Target, avian cystatin A: MVLGNNFSGRPSSEPLHISKKFPATMMTGGLSDPKPATAEVQHLADQVKPQLESRENKTYQTFTAIIYRTQVVAGTNYFIKVQISDEYIHLKIFQALPHENQHPSLTGYQTGKTRDDPLVYF

Starting antibody Fv: VH: EVQLVQSGAEVKKPGSSVKVSCKASGGSISNYIISWVRQAPGQGLEWMGAILPLADKTNYAQKFQGRVTITADESTSTAYMELSSLRSEDTAVYYCARQRLPEQPLDYWGQGTLVTVSS VL: NFMLTQPHSVSESPGKTVTISCTRSSGSIRGKAVQWYQQRPGSAPTTVIYESSNRPSGVPDRFSGSIDSSSNSASLTISGLKTEDEADYYCQSLDDSAEEAIFGGGTKLTVL

Predicted complex (target, then binder):
Amino acid sequence: MVLGNNFSGRPSSEPLHISKKFPATMMTGGLSDPKPATAEVQHLADQVKPQLESRENKTYQTFTAIIYRTQVVAGTNYFIKVQISDEYIHLKIFQALPHENQHPSLTGYQTGKTRDDPLVYF
Amino acid sequence: EVQLVQSGAEVKKPGSSVKVSCKASGGSISNYIISWVRQAPGQGLEWMGAILPLADKTNYAQKFQGRVTITADESTSTAYMELSSLRSEDTAVYYCARQRLPEQPLDYWGQGTLVTVSS
Amino acid sequence: NFMLTQPHSVSESPGKTVTISCTRSSGSIRGKAVQWYQQRPGSAPTTVIYESSNRPSGVPDRFSGSIDSSSNSASLTISGLKTEDEADYYCQSLDDSAEEAIFGGGTKLTVL
């Protein structure tokens, strides 16, 4: 869920949830429902902020986590909507299991997002 | 440290099948993706498919769909790849490799298993 | 699926810098993870760059990785080139719609 149907300020009598669905043969678990960001999620975003800033060659003064979804793997994937201005970035962050004592990894991201763009698998 | 140890080299005839094993020591395979990658002589790396044993889910490259079967035995920490209807172009070194997530690196590789398909 | 295109071979003298490109044929590479593997003859590949620009522990800092969104490509750069760097190099990225790992065709690096 959701997917997929009705988002983005475009009501429709037909859809489904616009949200992207997972690939038909997805190996990892599905995404949780979206949840409001917590202090722990903000901390996670802050830990990968330098990786993003390096990749984008930018410095962000605002970096506020807004909502997130999780995916259970051998650890946890976080998909986090982060506000950087009137613009948003979606982050994909891998958090290893606690006993492995690894730093979080920025494994993907999407720029140019709006407040209303849904967090979907990527 | 995790080590992946594969079964020994095999010589096969066209039309037959081969099943290669990949045993993990120093850790469980249950919550990791085990991928299979082959390399024909003088050629590049080619991903064949993978399994996530904990979820009992597999994914196969379209090229091998219908010919490859990947399984795992969590109790022995062993993954298997079986390739059927072998042809001479299936002659290759077959690697297993461990991966945390599909978008992360293959971080531990087995030593490789040479499969030779000849008449 | 998309393709990742690498030069077939590159060569350069010891002490110099070499860059190996990896161009994605469709879909944007921006924000995607790209891995780089080194393979010496007779050995399994090993990771030299992960998540486009990170080095695993034990990989010298003369290896670096980058993304150029405008050319839709990733690059592996090896500075201070040593004869031990002679190997085949593969880029790899995920086709997330199919959950398939896509490898580049490989680049043979010769150090002369």

Residues were numbered sequentially along each chain, rather than by an antibody scheme. All structures were computer models, and effects on binding were predicted from their interfaces, not measured.

The site spanned a β-sheet face of the target (Lys92, Phe94, Thr107, Tyr109), a helix bearing Arg55 and Glu56, and neighbouring loops. In the starting model, CDR-H1 and CDR-H2 surrounded target Met27, CDR-H3 lay across the sheet and the Val73 loop, and the light chain reached the helix, the sheet and the Met27 loop.

## Variant 1: heavy-chain Leu101

Heavy-chain p.Leu101Val, in CDR-H3, ranked far higher than the start and became the current lead. Like leucine, valine packed against target Val73 and Phe94. Elsewhere, heavy-chain Gln104 gained a hydrogen bond to target Ser105, and light-chain Asp96 and Glu99 reached target Phe122 and Met27, respectively, although Glu99 lost its bond to target Tyr121. The shorter hydrophobic side chain may have let the surrounding loops settle closer.

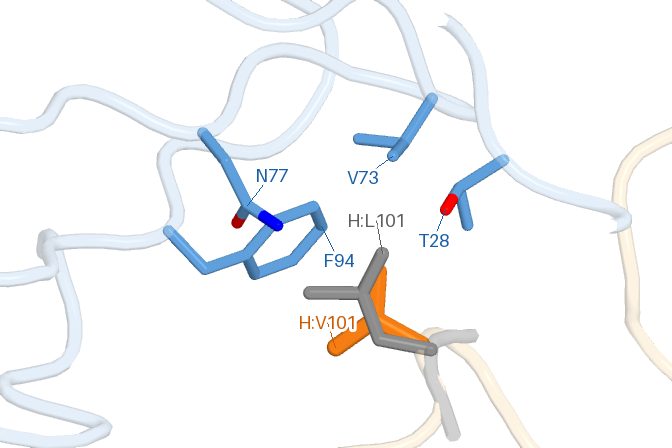
Heavy-chain p.Leu101Val, with the old side chain in gray, the new in orange, and target residues including Val73 and Phe94 in blue. Each close-up shows one of several predicted models, with close polar atoms joined by dashes; the text counts only contacts that most of the models share.

## Variant 2: light-chain Gly31

Light-chain p.Gly31Tyr, in CDR-L1, was predicted to bind far worse than the current lead. Glycine had formed a backbone-to-backbone hydrogen bond with target Tyr109. The variant could not be placed reliably, perhaps because so close an approach left no room for a ring.

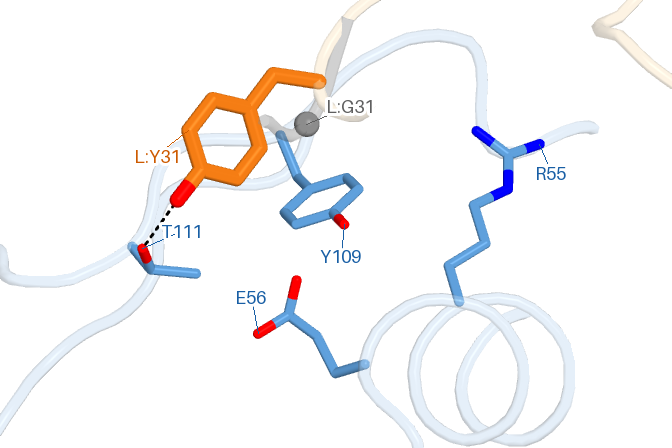
Light-chain p.Gly31Tyr with target Arg55, Glu56 and Tyr109.

## Variant 3: light-chain Arg30, Ser52 and Glu99

Together, light-chain p.Arg30Gly, p.Ser52Asn and p.Glu99Asp, one in each CDR, came out far behind in the prediction. Arg30 had formed a salt bridge with target Glu56, Ser52 had hydrogen-bonded to target Arg55, and Glu99 to target Met27 and Thr28. Shortening the two charged side chains plausibly put their partners out of reach, but no dependable model emerged and no substitution could be singled out.

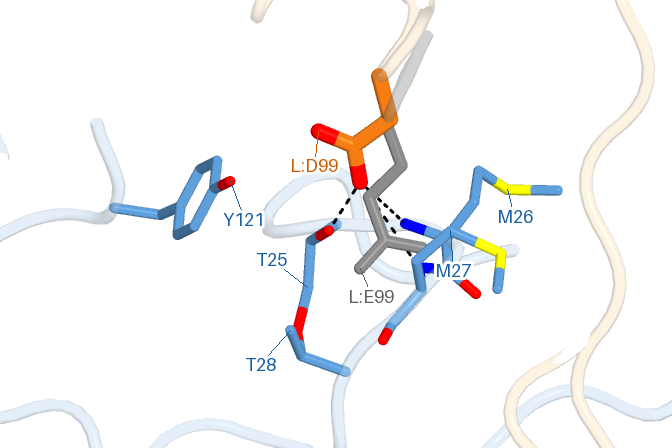
Light-chain p.Glu99Asp with target Met26, Met27 and Thr28.

## Variant 4: heavy-chain Arg100

In CDR-H3, heavy-chain p.Arg100Phe was predicted to diminish binding greatly. Arginine had rested on target Phe94, hydrogen-bonded to the target Ala74 backbone and paired with target Glu100. Phenylalanine touched target Phe94, Glu100 and Gln102 without polar bonds, and the antibody shifted, losing contacts at target Met27, Thr28 and Arg55. A rigid, nonpolar ring apparently suited this partly polar patch poorly.

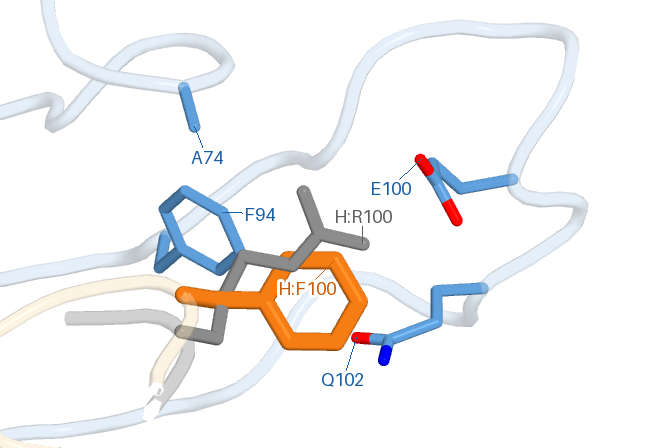
Heavy-chain p.Arg100Phe with target Phe94, Glu100 and Gln102.

## Variant 5: light-chain Asp96

Light-chain p.Asp96Leu, in CDR-L3, ranked about level with the current lead and was not retained. Aspartate had contacted target Phe122, and leucine also reached target Tyr121. Any benefit from covering these aromatic residues may have been offset by lost heavy-chain packing at target Met27 and Thr28.

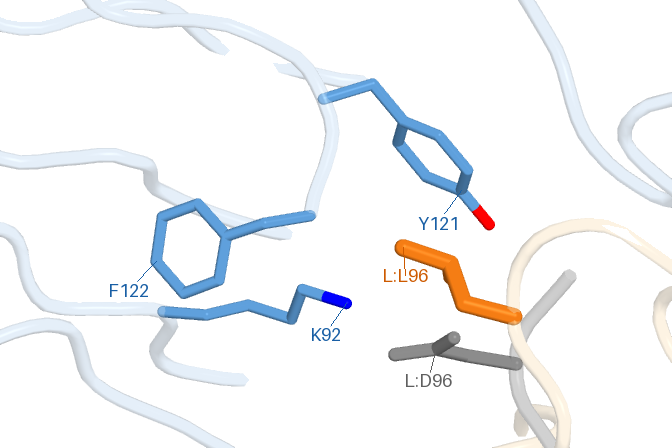
Light-chain p.Asp96Leu with target Tyr121 and Phe122.

## Variant 6: heavy-chain Arg100

With heavy-chain p.Arg100Thr, the design ranked lower. Threonine still touched target Phe94 but lost the bonds to target Ala74 and Glu100. Although polar, it was probably too short to reach a partner.

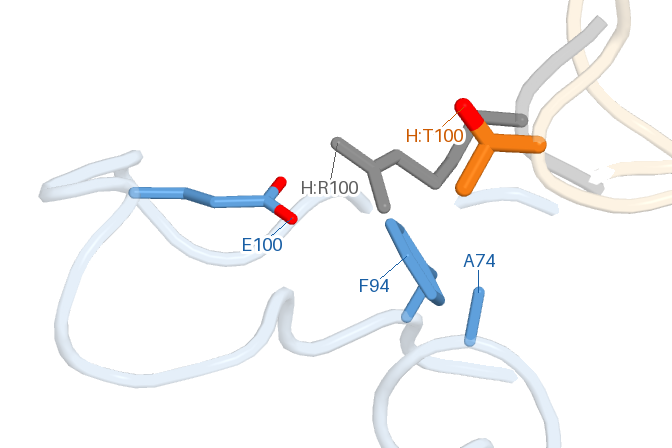
Heavy-chain p.Arg100Thr with target Ala74, Phe94 and Glu100.

## Variant 7: heavy-chain Ala55

Heavy-chain p.Ala55Arg, in CDR-H2, was predicted to boost binding and was carried forward. Alanine had only grazed target Met27, whereas arginine hydrogen-bonded to its backbone and lay against target Thr28 and Gly29. A long hydrogen-bond donor seemed to suit this loop's accessible backbone, outweighing the lost packing of light-chain Ser52 against target Arg55.

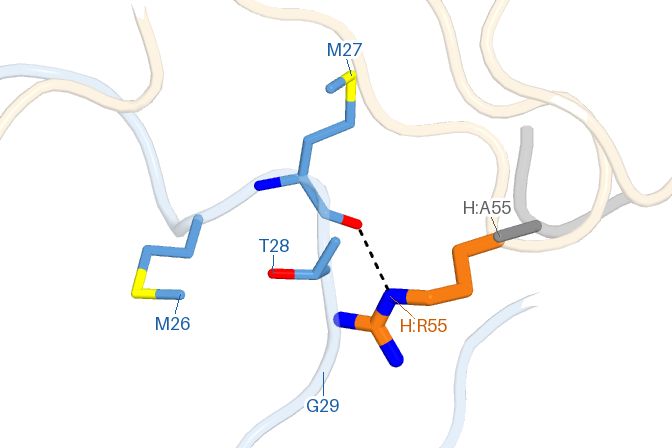
Heavy-chain p.Ala55Arg with target Met27, Thr28 and Gly29.

## Variant 8: heavy-chain Glu103

Heavy-chain p.Glu103Tyr, in CDR-H3, fell far behind the current lead in the prediction. Glutamate had formed a salt bridge with target Lys92 and touched target Thr107. Tyrosine gave no trustworthy arrangement, possibly because it removed the complementary charge while adding bulk against the sheet.

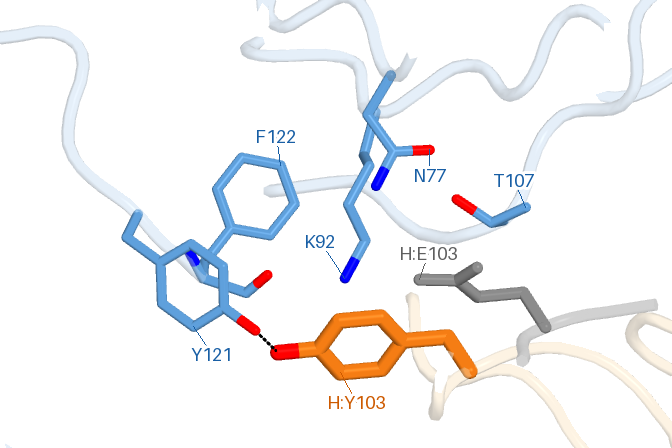
Heavy-chain p.Glu103Tyr with target Lys92 and Thr107.

## Variant 9: heavy-chain Leu54, light-chain Asn54 and Asp96

Heavy-chain p.Leu54Arg (CDR-H2), combined with light-chain p.Asn54Lys (CDR-L2) and p.Asp96Ser, came out ahead in the prediction and became the current lead. Heavy-chain position 54 had no persistent target contact before or after. In the light chain, the longer Lys54 hydrogen-bonded to target Gln51, which asparagine had only brushed, while Ser96 preserved the existing packing against target Tyr121 and Phe122. The new bond offered a plausible explanation, but its contribution was not isolated.

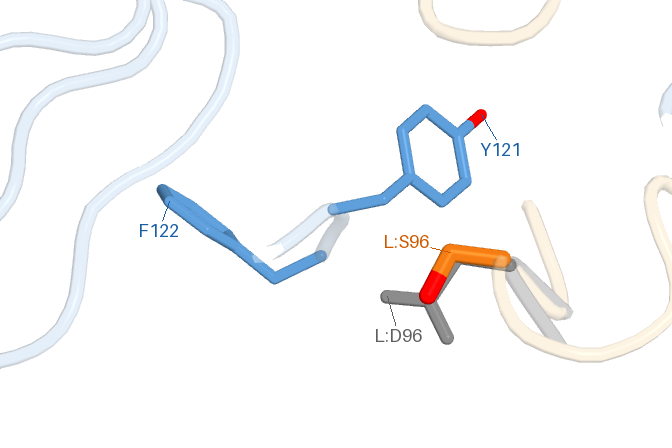
Light-chain p.Asp96Ser with target Tyr121 and Phe122.

## Variant 10: heavy-chain Arg55 and Arg100, light-chain Arg30

A variant carrying heavy-chain p.Arg55Ala and p.Arg100Gly with light-chain p.Arg30Gly ranked far lower. These arginines had engaged, respectively, the target's Met26–Met27 backbone, Glu100 and Glu56. The complex could not be modelled with confidence, consistent with losing several polar anchors at once.

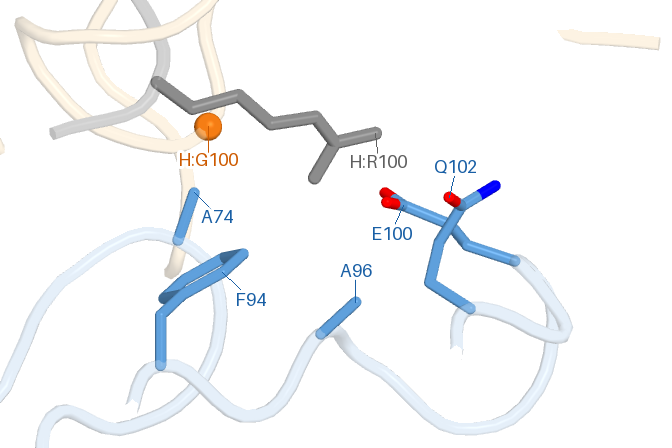
Heavy-chain p.Arg100Gly with target Phe94 and Glu100.

## Variant 11: heavy-chain Asn31 and Glu103, light-chain Ala33

Much worse binding was predicted for heavy-chain p.Asn31Arg (CDR-H1) and p.Glu103Val with light-chain p.Ala33Asp (CDR-L1). Asn31 and Ala33 had made only glancing contact with target Ala74 and Thr107, respectively. Valine could not replace the salt bridge to target Lys92, but without a reliable structure, the two new charges also remained possible causes.

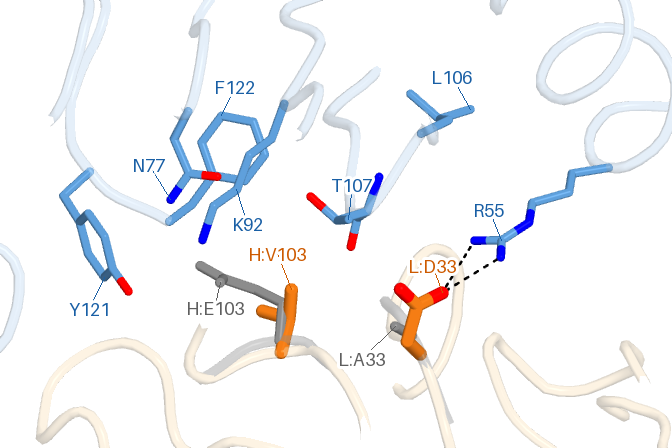
Heavy-chain p.Glu103Val and light-chain p.Ala33Asp with target Lys92 and Thr107.

## Variant 12: light-chain Glu51

The charge reversal light-chain p.Glu51Lys, in CDR-L2, was predicted to diminish binding. Lysine kept a hydrogen bond to target Ser105 and added another to target Gln51, but light-chain Lys54 lost its own bond to Gln51, suggesting competition between the lysines. The heavy chain regained a bond to target Ala74 while losing contacts at target Met26 and Phe94.

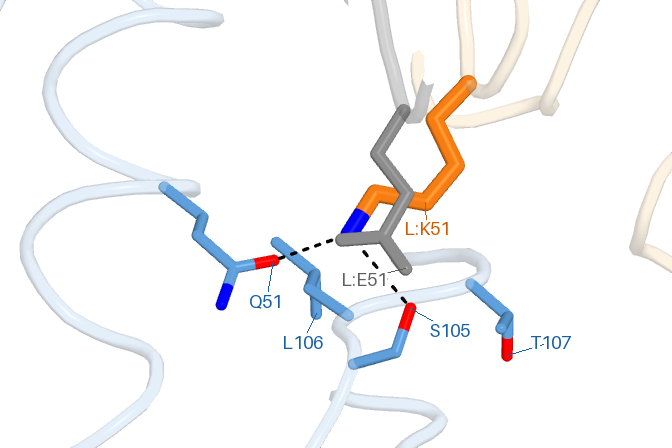
Light-chain p.Glu51Lys with target Gln51 and Ser105.

## Variant 13: light-chain Arg30

Light-chain p.Arg30Thr ranked lower than the current lead. Threonine packed against target Tyr109, giving up arginine's salt bridge to target Glu56 and contact with target Thr111. Those interactions appeared to outweigh any repulsion between arginine and nearby target Lys58.

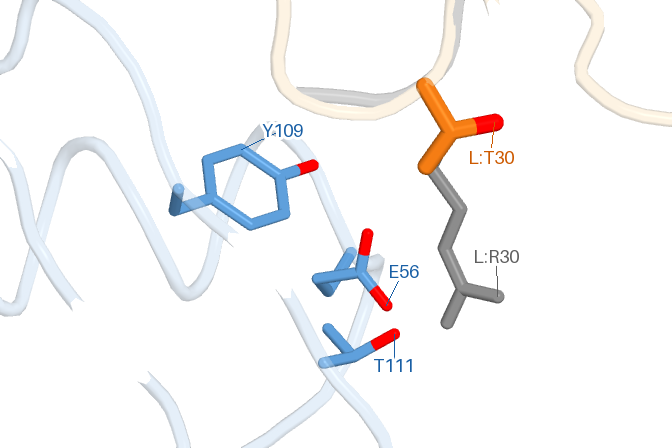
Light-chain p.Arg30Thr with target Glu56, Tyr109 and Thr111.

## Variant 14: light-chain Gly31, Glu51 and Lys54

Light-chain p.Gly31Asn, p.Glu51Ser and p.Lys54Arg jointly came out far behind in the prediction. Asn31 kept the backbone bond to target Tyr109 and added side-chain contacts there. Position 51 exchanged target Ser105 for Arg55, and position 54 exchanged target Gln51 for the backbone of His103 and Pro104. Further hydrogen bonds formed elsewhere, while packing at target Thr111 and Phe122 was lost. These contacts did not explain so large a decline.

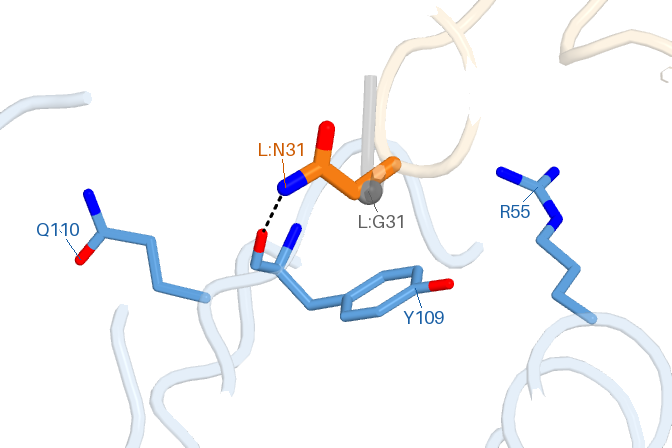
Light-chain p.Gly31Asn with target Arg55, Tyr109 and Gln110.

## Variant 15: heavy-chain Arg100

Heavy-chain p.Arg100Gln left predicted binding essentially unchanged, and arginine was retained. Glutamine stayed against target Phe94 and replaced the salt bridge to target Glu100 with a hydrogen bond to target Gln102. Set beside phenylalanine and threonine, this suggested that length and a polar tip mattered more than charge.

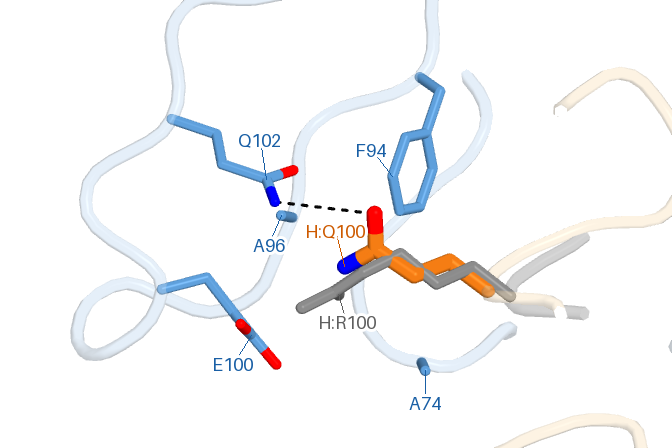
Heavy-chain p.Arg100Gln with target Phe94, Glu100 and Gln102.

## The resulting design

Variant 9 ranked highest overall, far above the start. It carried heavy-chain p.Leu54Arg, p.Ala55Arg and p.Leu101Val with light-chain p.Asn54Lys and p.Asp96Ser.

Final sequence: VH: EVQLVQSGAEVKKPGSSVKVSCKASGGSISNYIISWVRQAPGQGLEWMGAILPRRDKTNYAQKFQGRVTITADESTSTAYMELSSLRSEDTAVYYCARQRVPEQPLDYWGQGTLVTVSS VL: NFMLTQPHSVSESPGKTVTISCTRSSGSIRGKAVQWYQQRPGSAPTTVIYESSKRPSGVPDRFSGSIDSSSNSASLTISGLKTEDEADYYCQSLDSSAEEAIFGGGTKLTVL

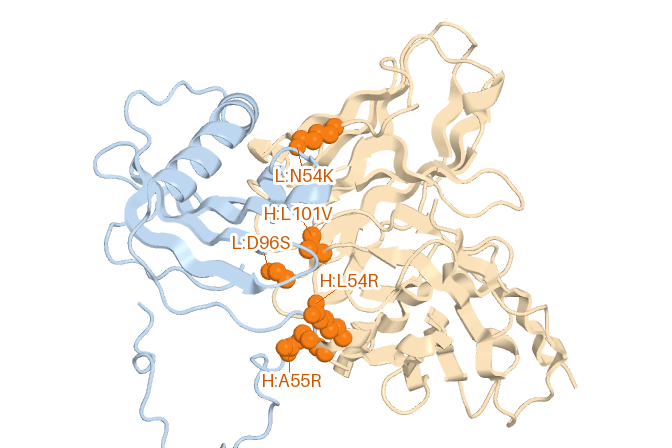
The final complex, with the target in pale blue, the antibody in pale orange and side chains that differ from the start as orange spheres.

In the heavy chain, the predictions favored compact, hydrophobic Val101 against target Val73 and Phe94, acidic Glu103 opposite target Lys92, and a long polar residue, arginine or glutamine, at position 100. Target Met27 was enclosed by heavy-chain residues including Ile33 and Leu52, with arginine preferred to alanine at position 55, within reach of the target backbone.

In the light chain, they favored Arg30 opposite target Glu56, Gly31 against the target Tyr109 backbone, and glutamate over lysine at position 51. Lys54 and Glu99 were supported only by combined substitutions, and position 96 appeared tolerant. The changes to avoid were aromatic rings at heavy-chain positions 100 and 103 or light-chain position 31, and short side chains at heavy-chain position 100 or light-chain position 30. Extra hydrogen bonds alone did not ensure better predicted binding.